Side-chain changes in a minibinder against a YgiT-type zinc finger protein

A tyrosine on a strand of the target, a YgiT-type zinc finger protein, offered a binder both its backbone and its ring. Around it lay a largely nonpolar loop near the start of the chain and a helical surface rich in charged residues. All structures and outcomes described here were computed predictions, untested by experiment.

Target sequence: MLTPICPLCGGQVVEKEVEKIVKGGNDVAILRVKAGVCEKCGERFYTKEVHKKIEYIRSELKQKATKMYKPIGRTYAYKSVID

Starting binder, 64 residues: SNYFVVVRDGDTVEIFDGDTGKIVYEITFKSEDEADKLLKNADKAEKIAKKLDPSKTLIFIDHQ

Backbone model:
């Protein structure tokens, strides 16, 4: 992780493993990724390598290329707009 | 201190200087799908950033 100072708000950035929820099409994957997390604003930052992996997984979900993924639950659509 | 940040906002991709907050590169596409192609090609985004300032490291903000 390359930045100790948040480029958005100036807060302190700590490197840690976080849970990332990735949606592609109607499928969702839950993964553990290394991120810089700002302690002040909560924003997350990724290296190029982590970003590429996240986007690769998003693409696989969208294409339904999930044969090697472990199913752990279902995705549901709520029937109406919540107002 | 020495970072550029890539952000996608709808059909627009921006790179801003993390120290100054100034936008140093901005491009608007016909659609979000076209903008996402640039983000999916992180090597291309990095080439753009290095052309602007090779001393800067490109980082990516989280997005859904």
């Amino acid at each position: 992780m390359l930045t100790p100072i948040c480029p958005l708000c100036g807060g302190q950035v700590v490197e840690k493993e976080v849970e990332k929820i990735v949606k592609g099409g109607n499928d969702v994957a839950i993964l553990r990724v290394k991120a810089g997390v700002c302690e002040k604003c909560g924003e997350r930052f990724y290296t190029k390598e982590v970003h590429k992996k996240i986007e690769y997984i998003r693409s696989e979900l969208k294409q339904k290329a999930t044969k090697m993924y472990k199913p752990i639950g279902r995705t549901y659509a709520y029937k109406s707009v919540i107002d | 201190s020495n970072y550029f940040v890539v952000v996608r906002d709808g059909d627009t991709v921006e790179i801003f200087d993390g120290d100054t907050g100034k936008i140093v590169y901005e491009i608007t596409f016909k659609s979000e799908d076209e903008a996402d192609k640039l983000l999916k090609n992180a090597d291309k985004a990095e080439k753009i950033a290095k052309k602007l300032d090779p001393s800067k490291t490109l980082i990516f903000i989280d997005h859904q």

In the starting design, binder Phe60 and Asp62 made backbone hydrogen bonds with target Tyr46 and Arg44, respectively. The binder's second helix faced target Lys48 and Lys52, and its first strand met the target's opening loop.

For Asp62 to Trp, in the binder's tail, predicted binding was about steady. Aspartate had formed a salt bridge with target Lys20 and hydrogen bonds with Arg44 and Tyr46. Tryptophan instead lay against target Lys20, His51, Ile54, Glu55 and Arg58, and salt bridges appeared elsewhere. Gains and losses may have cancelled, and the change was not kept.

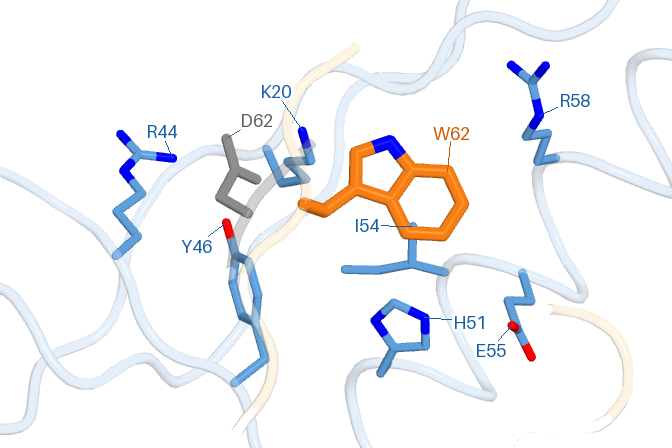
Asp62 to Trp, with the old side chain in gray, the new one in orange, and target residues including Lys20, Tyr46 and His51 in blue. Each close-up shows one of several predicted models, with close polar atoms joined by dashes; some don't hold up in repeat predictions, and the text doesn't count them.

The affinity of the variant with Tyr3 to Leu and Phe60 to Leu was predicted to sink below that of the start. On the binder's first strand, Tyr3 had hydrogen-bonded to the backbone of target Leu2 and Thr3. On its fourth, Phe60 had rested against target Lys48 and His51. The variant could not be placed reliably, and the loss of either ring could have been responsible.

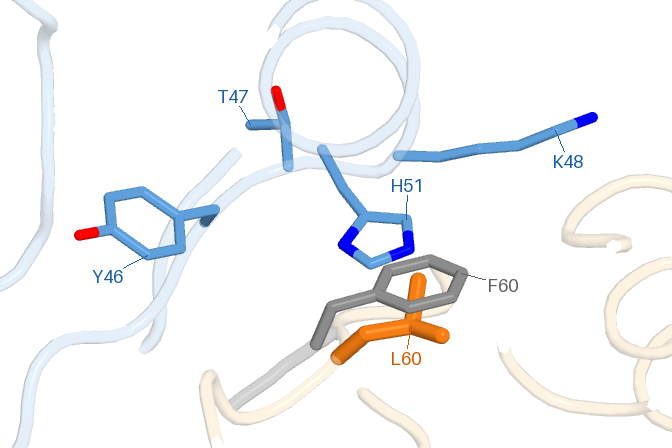
Phe60 to Leu, beside target Tyr46, Lys48 and His51.

When Thr12 to Val and Ile61 to Ala were applied, modelled binding went up. Binder position 12, on the second strand, had no lasting target contact in either form. On the fourth strand, Ile61 had touched target Leu8, Glu43 and Phe45, whereas alanine touched only Phe45. Binder Asp62 gained a backbone hydrogen bond to target Glu43 and shed an unfavorable approach to its charge. A smaller neighbor may have let it settle, though neither change was tested alone. Both were carried forward.

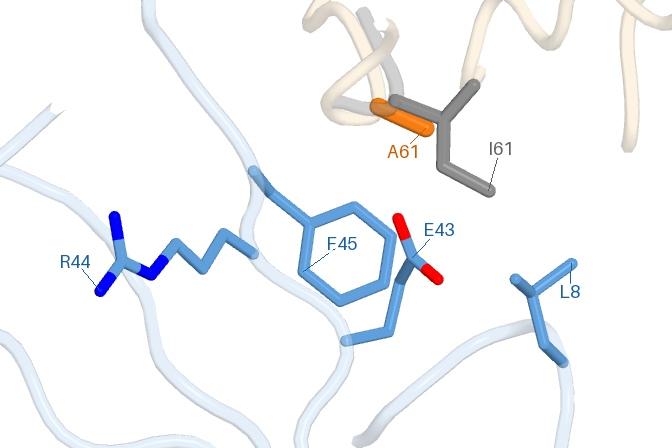
Ile61 to Ala, beside target Leu8, Glu43 and Phe45.

Against the target, the variant with Tyr3 to His and Phe60 to Tyr was predicted to perform worse than the best design so far. Binder Tyr3 had been bonding to the backbone of target Met1 and touching Thr3, while Phe60 met the target helix. No dependable arrangement emerged, which suggested that aromatic character alone was insufficient at one or both positions.

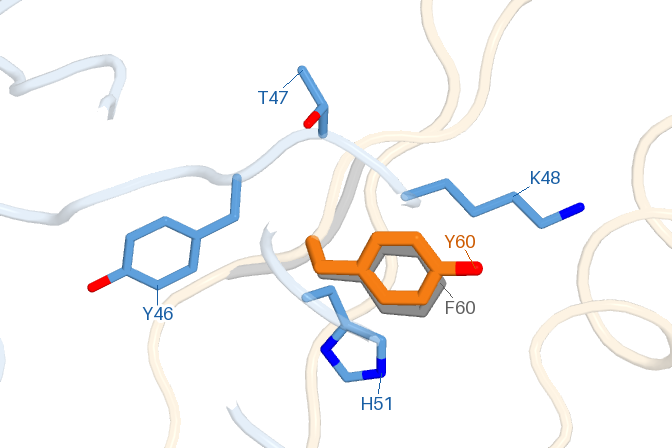
Phe60 to Tyr, near target Tyr46, Lys48 and His51.

For Leu58 to Gln with Phe60 to Ile, computed binding was far lower. Binder Leu58 had made no regular target contact, so glutamine may have disturbed the fourth strand itself. Isoleucine also lacked the flat ring that had met target Lys48 and His51. The binder's placement was uncertain, and the two effects could not be separated.

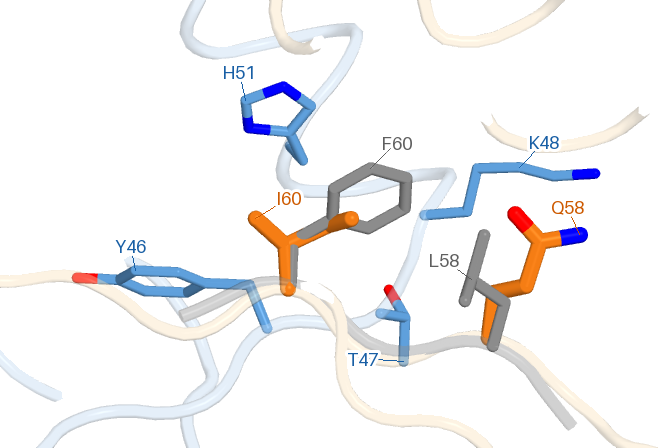
Phe60 to Ile and Leu58 to Gln, with target Tyr46, Lys48 and His51.

With Asp43 to Tyr and Leu58 to Glu applied, predicted binding went down. Asp43, on the binder's second helix, had formed salt bridges with target Lys48 and Lys52, which a neutral tyrosine could not replace. Glutamate meanwhile put a charge at a formerly nonpolar strand position. Either could have hurt, and there was no trustworthy complex to inspect.

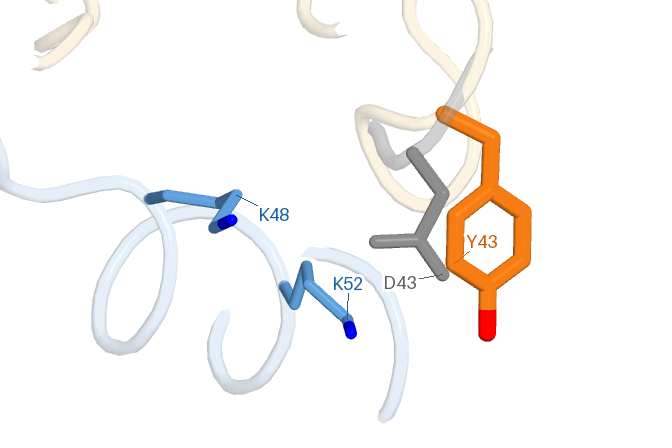
Asp43 to Tyr, near target Lys48 and Lys52.

The His63 to Asn variant performed about on par with the best design so far in the predictions. In the binder's tail, histidine had made a backbone hydrogen bond to target Lys20 and another hydrogen bond to Glu55. Asparagine held no persistent contact, so those bonds probably contributed little. Histidine stayed.

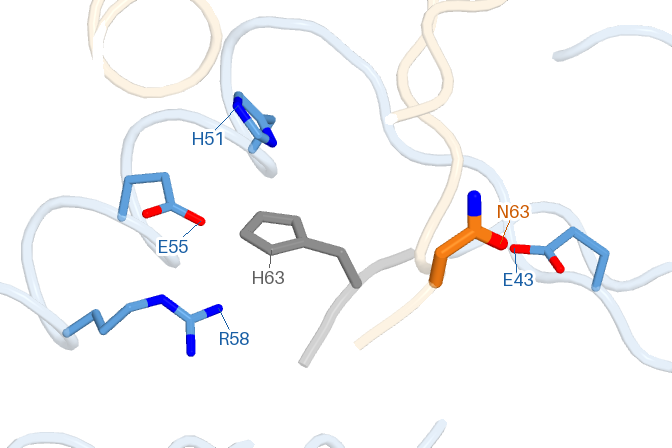
His63 to Asn, near target Glu43, His51, Glu55 and Arg58.

For Asp62 to Trp, now in the binder carrying Val12 and Ala61, predicted binding was far lower. Aspartate had linked the tail to target Lys20, Glu43, Arg44 and Tyr46, and with tryptophan the binder found no convincing position. The same change had been neutral in the starting design, so the newer binder may have depended more heavily on this polar network.

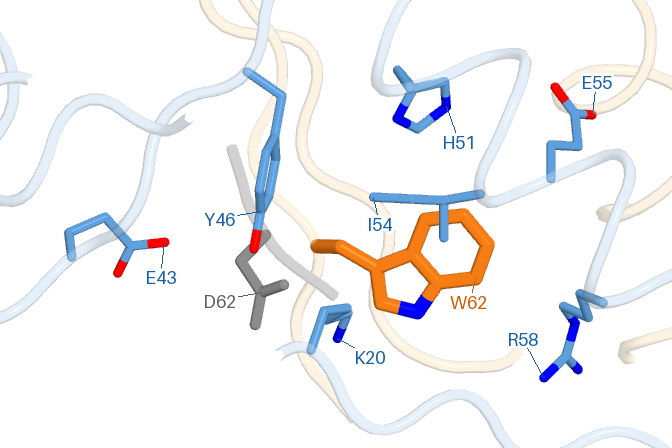
Asp62 to Trp, with target Lys20, Glu43, Tyr46 and His51.

The Asp43 to Ala variant's modelled affinity fell below that of the best design so far. The salt bridges to target Lys48 and Lys52 disappeared, and neighboring binder Ala42 lost its contact with Lys52. This single change supported the idea that the lysine pair favored an acidic partner.

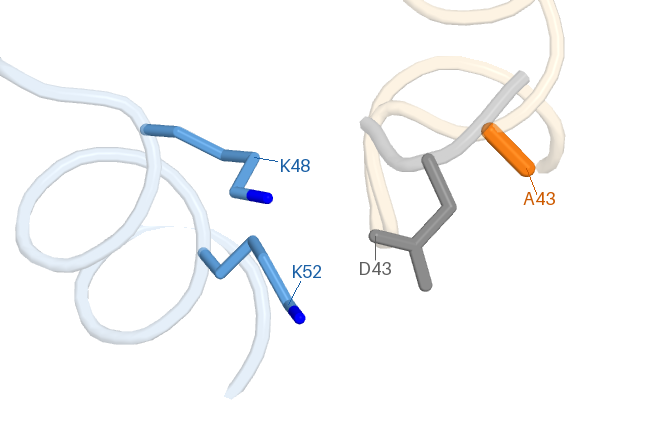
Asp43 to Ala, near target Lys48 and Lys52.

When Gly18 to Asn was made in a binder loop, computed binding dropped. Glycine had only grazed target Pro7, whereas asparagine sat against it. Binder His63 also traded its hydrogen bond to target Glu55 for a backbone bond to Arg58. The added contact did not explain the decline, though the loop may have needed glycine's small size or backbone freedom.

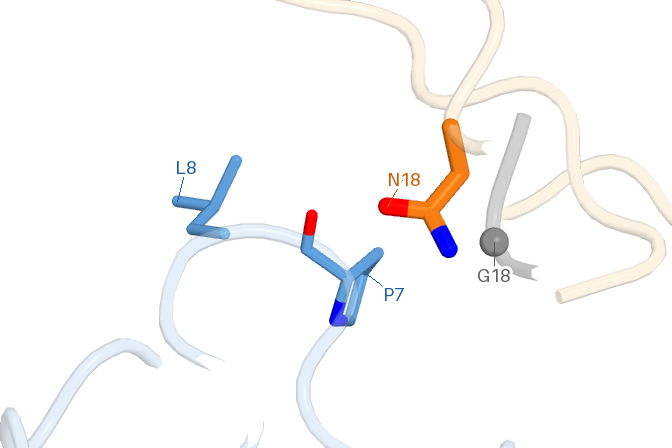
Gly18 to Asn, beside target Pro7 and Leu8.

The Gly18 to Lys variant was predicted to perform far worse than the best design so far. It put a long, charged side chain where glycine had brushed target Pro7, and the complex became poorly defined. As with asparagine, the likely reading was that this loop accommodated a side chain badly.

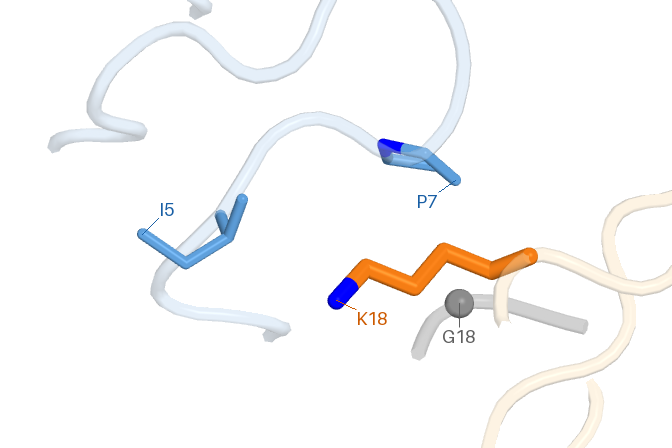
Gly18 to Lys, near target Ile5 and Pro7.

For Phe60 to Asp, expected binding was far lower. Phenylalanine had covered target Lys48 and His51 while its backbone paired with Tyr46, and the aspartate variant had no reliable fit. An acid might seem suited to a nearby lysine, but this spot apparently needed a broad nonpolar surface against the lysine's carbon chain and the histidine ring.

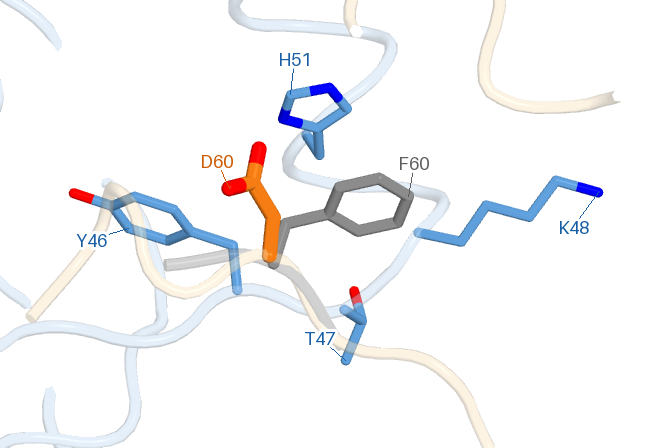
Phe60 to Asp, laid onto the earlier design's pose, with target Tyr46, Lys48 and His51.

The Val5 to Trp variant's predicted affinity sank below that of the best design so far. On the binder's first strand, valine had touched target Pro7 and Phe45, and tryptophan added Leu8. However, backbone hydrogen bonds from binder Leu39 to target His51 and from binder Asp62 to target Glu43 were lost. The bulky ring may have shifted the binder enough to outweigh its extra contacts.

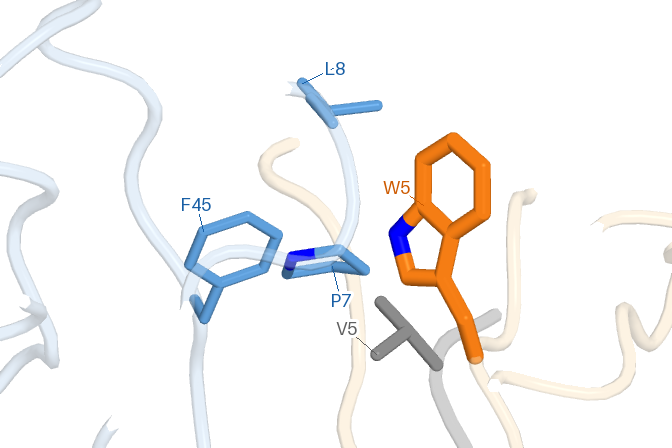
Val5 to Trp, beside target Pro7, Leu8 and Phe45.

When Glu46 to Asp was applied to the binder's second helix, modelled binding went up sharply. Both acids lay against target Lys48 and formed a salt bridge with it, and the only new contact was between binder Phe16 and target Pro7. The shorter side chain may have held its charge in place more readily, but the contacts did not account for so large a gain. Asp46 was carried forward.

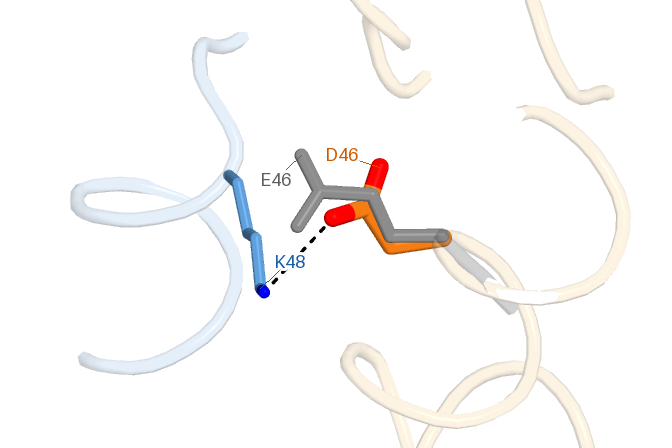
Glu46 to Asp, beside target Lys48.

The variant with Asp43 to Lys and Ile59 to Arg fared far worse in the predictions than the best design so far. Binder Asp43 had paired with target Lys48 and Lys52, and Ile59, on the fourth strand, had nestled against target Leu2 and Phe45. No clear binding mode remained. Repulsion from the lysines and a charge on a nonpolar patch were both plausible causes.

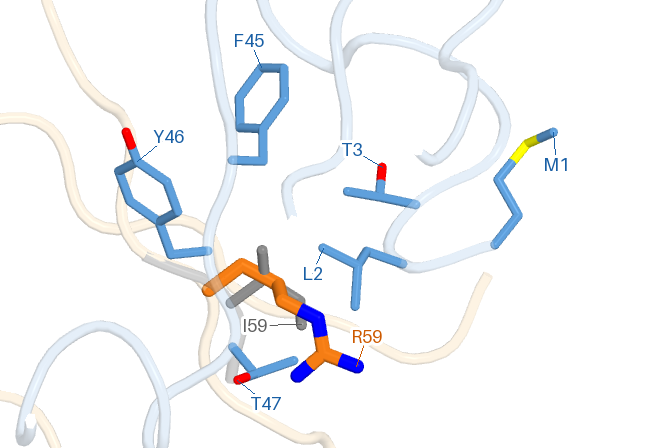
Ile59 to Arg, near target Met1, Leu2, Thr3 and Phe45.

For Phe60 to Tyr on its own, computed binding was far lower. Tyrosine kept the backbone bond to target Tyr46 and the contacts with Lys48 and His51. Binder Asp46, however, no longer lay snugly against target Lys48, and binder Phe16 left target Pro7, while new contacts formed with target Ser59 and Lys62. Making room for the hydroxyl may have nudged the whole interface.

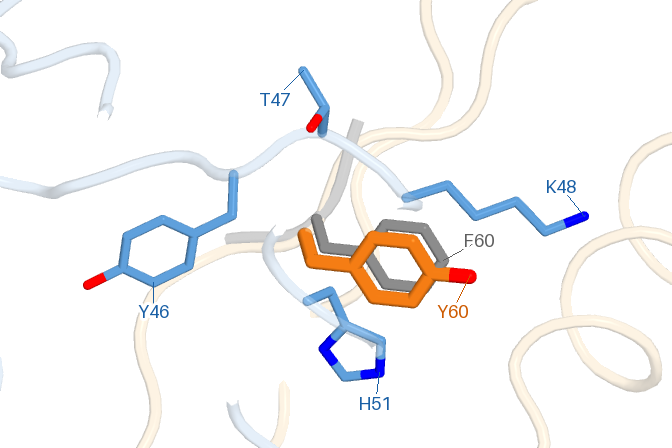
Phe60 to Tyr, with target Tyr46, Thr47, Lys48 and His51.

The affinity of the variant with Lys40 to Ile and Ala61 to Gly was predicted to fall far below that of the best design so far. On the binder's first helix, Lys40 had sat near the like charge of target Lys62, and isoleucine merely skimmed target Glu55. Glycine turned alanine's contact with target Phe45 into glancing ones with Glu43, Arg44 and Phe45. It may also have loosened the strand, although its share of the loss was not isolated.

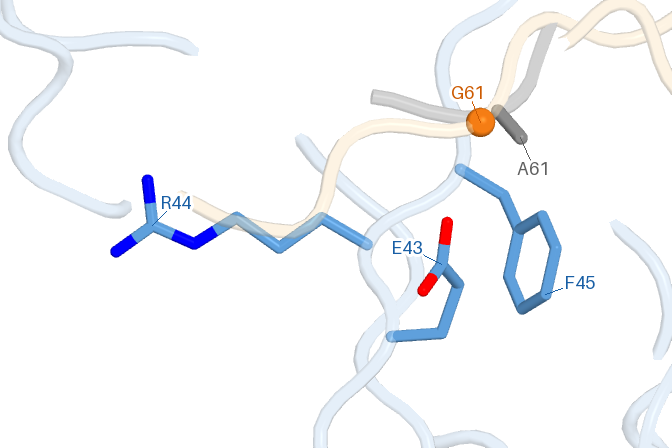
Ala61 to Gly, beside target Glu43, Arg44 and Phe45.

With Ile59 to Phe and Asp62 to Ser applied, predicted binding went down. Isoleucine had touched target Leu2 and Phe45, whereas phenylalanine reached Met1, Leu2, Tyr46 and Thr47. Serine kept the backbone pairing with target Arg44 but lost the salt bridge to Lys20 and the hydrogen bond to Tyr46. Those polar losses, the larger residue at binder position 59, or both could have been responsible.

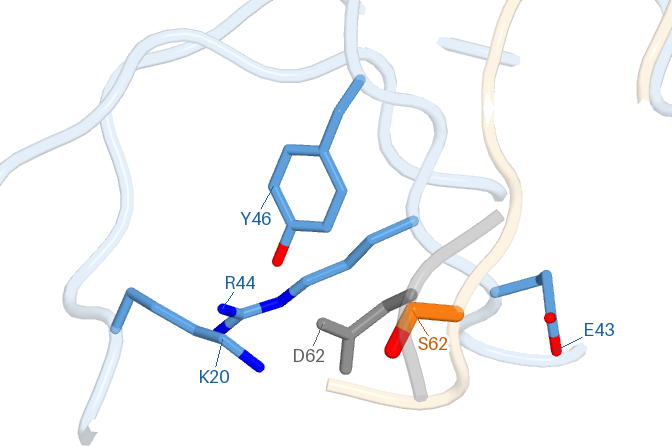
Asp62 to Ser, with target Lys20, Glu43, Arg44 and Tyr46.

Against the target, the Leu39 to Phe variant was predicted to perform better than the best design so far. Leucine, on the binder's first helix, had met target His51 only through a backbone hydrogen bond. Phenylalanine kept that bond and also pressed against the histidine. Contact between the two rings plausibly outweighed the loss of binder Ile59's contact with target Phe45. The change was kept.

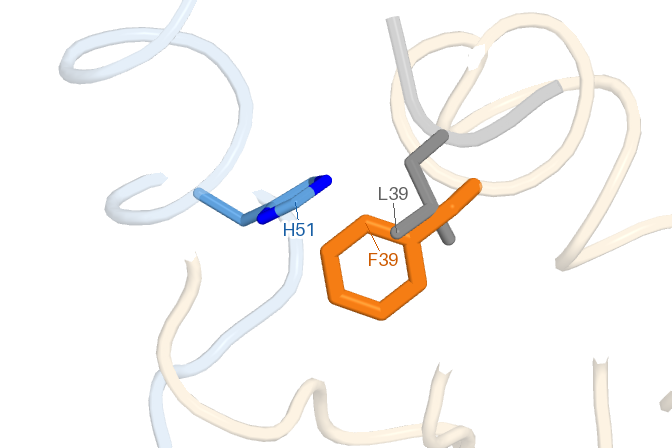
Leu39 to Phe, beside target His51.

The best design overall combined Thr12 to Val, Leu39 to Phe, Glu46 to Asp and Ile61 to Ala. It ranked far above the start in predicted binding, and its interface was modelled with confidence.

Final binder sequence: SNYFVVVRDGDVVEIFDGDTGKIVYEITFKSEDEADKLFKNADKADKIAKKLDPSKTLIFADHQ

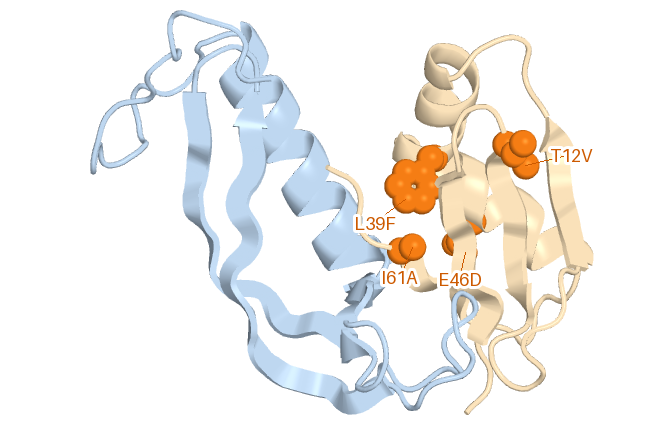
The whole final complex, with the target in pale blue, the binder in pale orange, and side chains that differ from the start as orange spheres.

The predictions favored a binder whose fourth strand and tail paired with the backbone of target Arg44 and Tyr46. Along that stretch they preferred Phe60 against target Lys48 and His51, a small Ala61 over target Phe45, and Asp62 reaching target Lys20 and Tyr46. Alanine's advantage was seen only alongside Val12. Facing the target helix, they favored short acids at binder positions 43 and 46 for the lysines, and Phe39 for the histidine. Near the target's opening loop, the best design retained the binder's aromatic Tyr3, compact Val5, nonpolar Ile59 and Gly18.

The changes to avoid, by these predictions, were added bulk at binder positions 5 and 18, loss of the acid at 43, and tryptophan at 62 once Val12 and Ala61 were present. Every variant that replaced binder Phe60 ranked lower, even with tyrosine. Replacements of binder Tyr3 or Ile59, polar residues at 58 and glycine at 61 were also suspect, though each was tested only together with another change.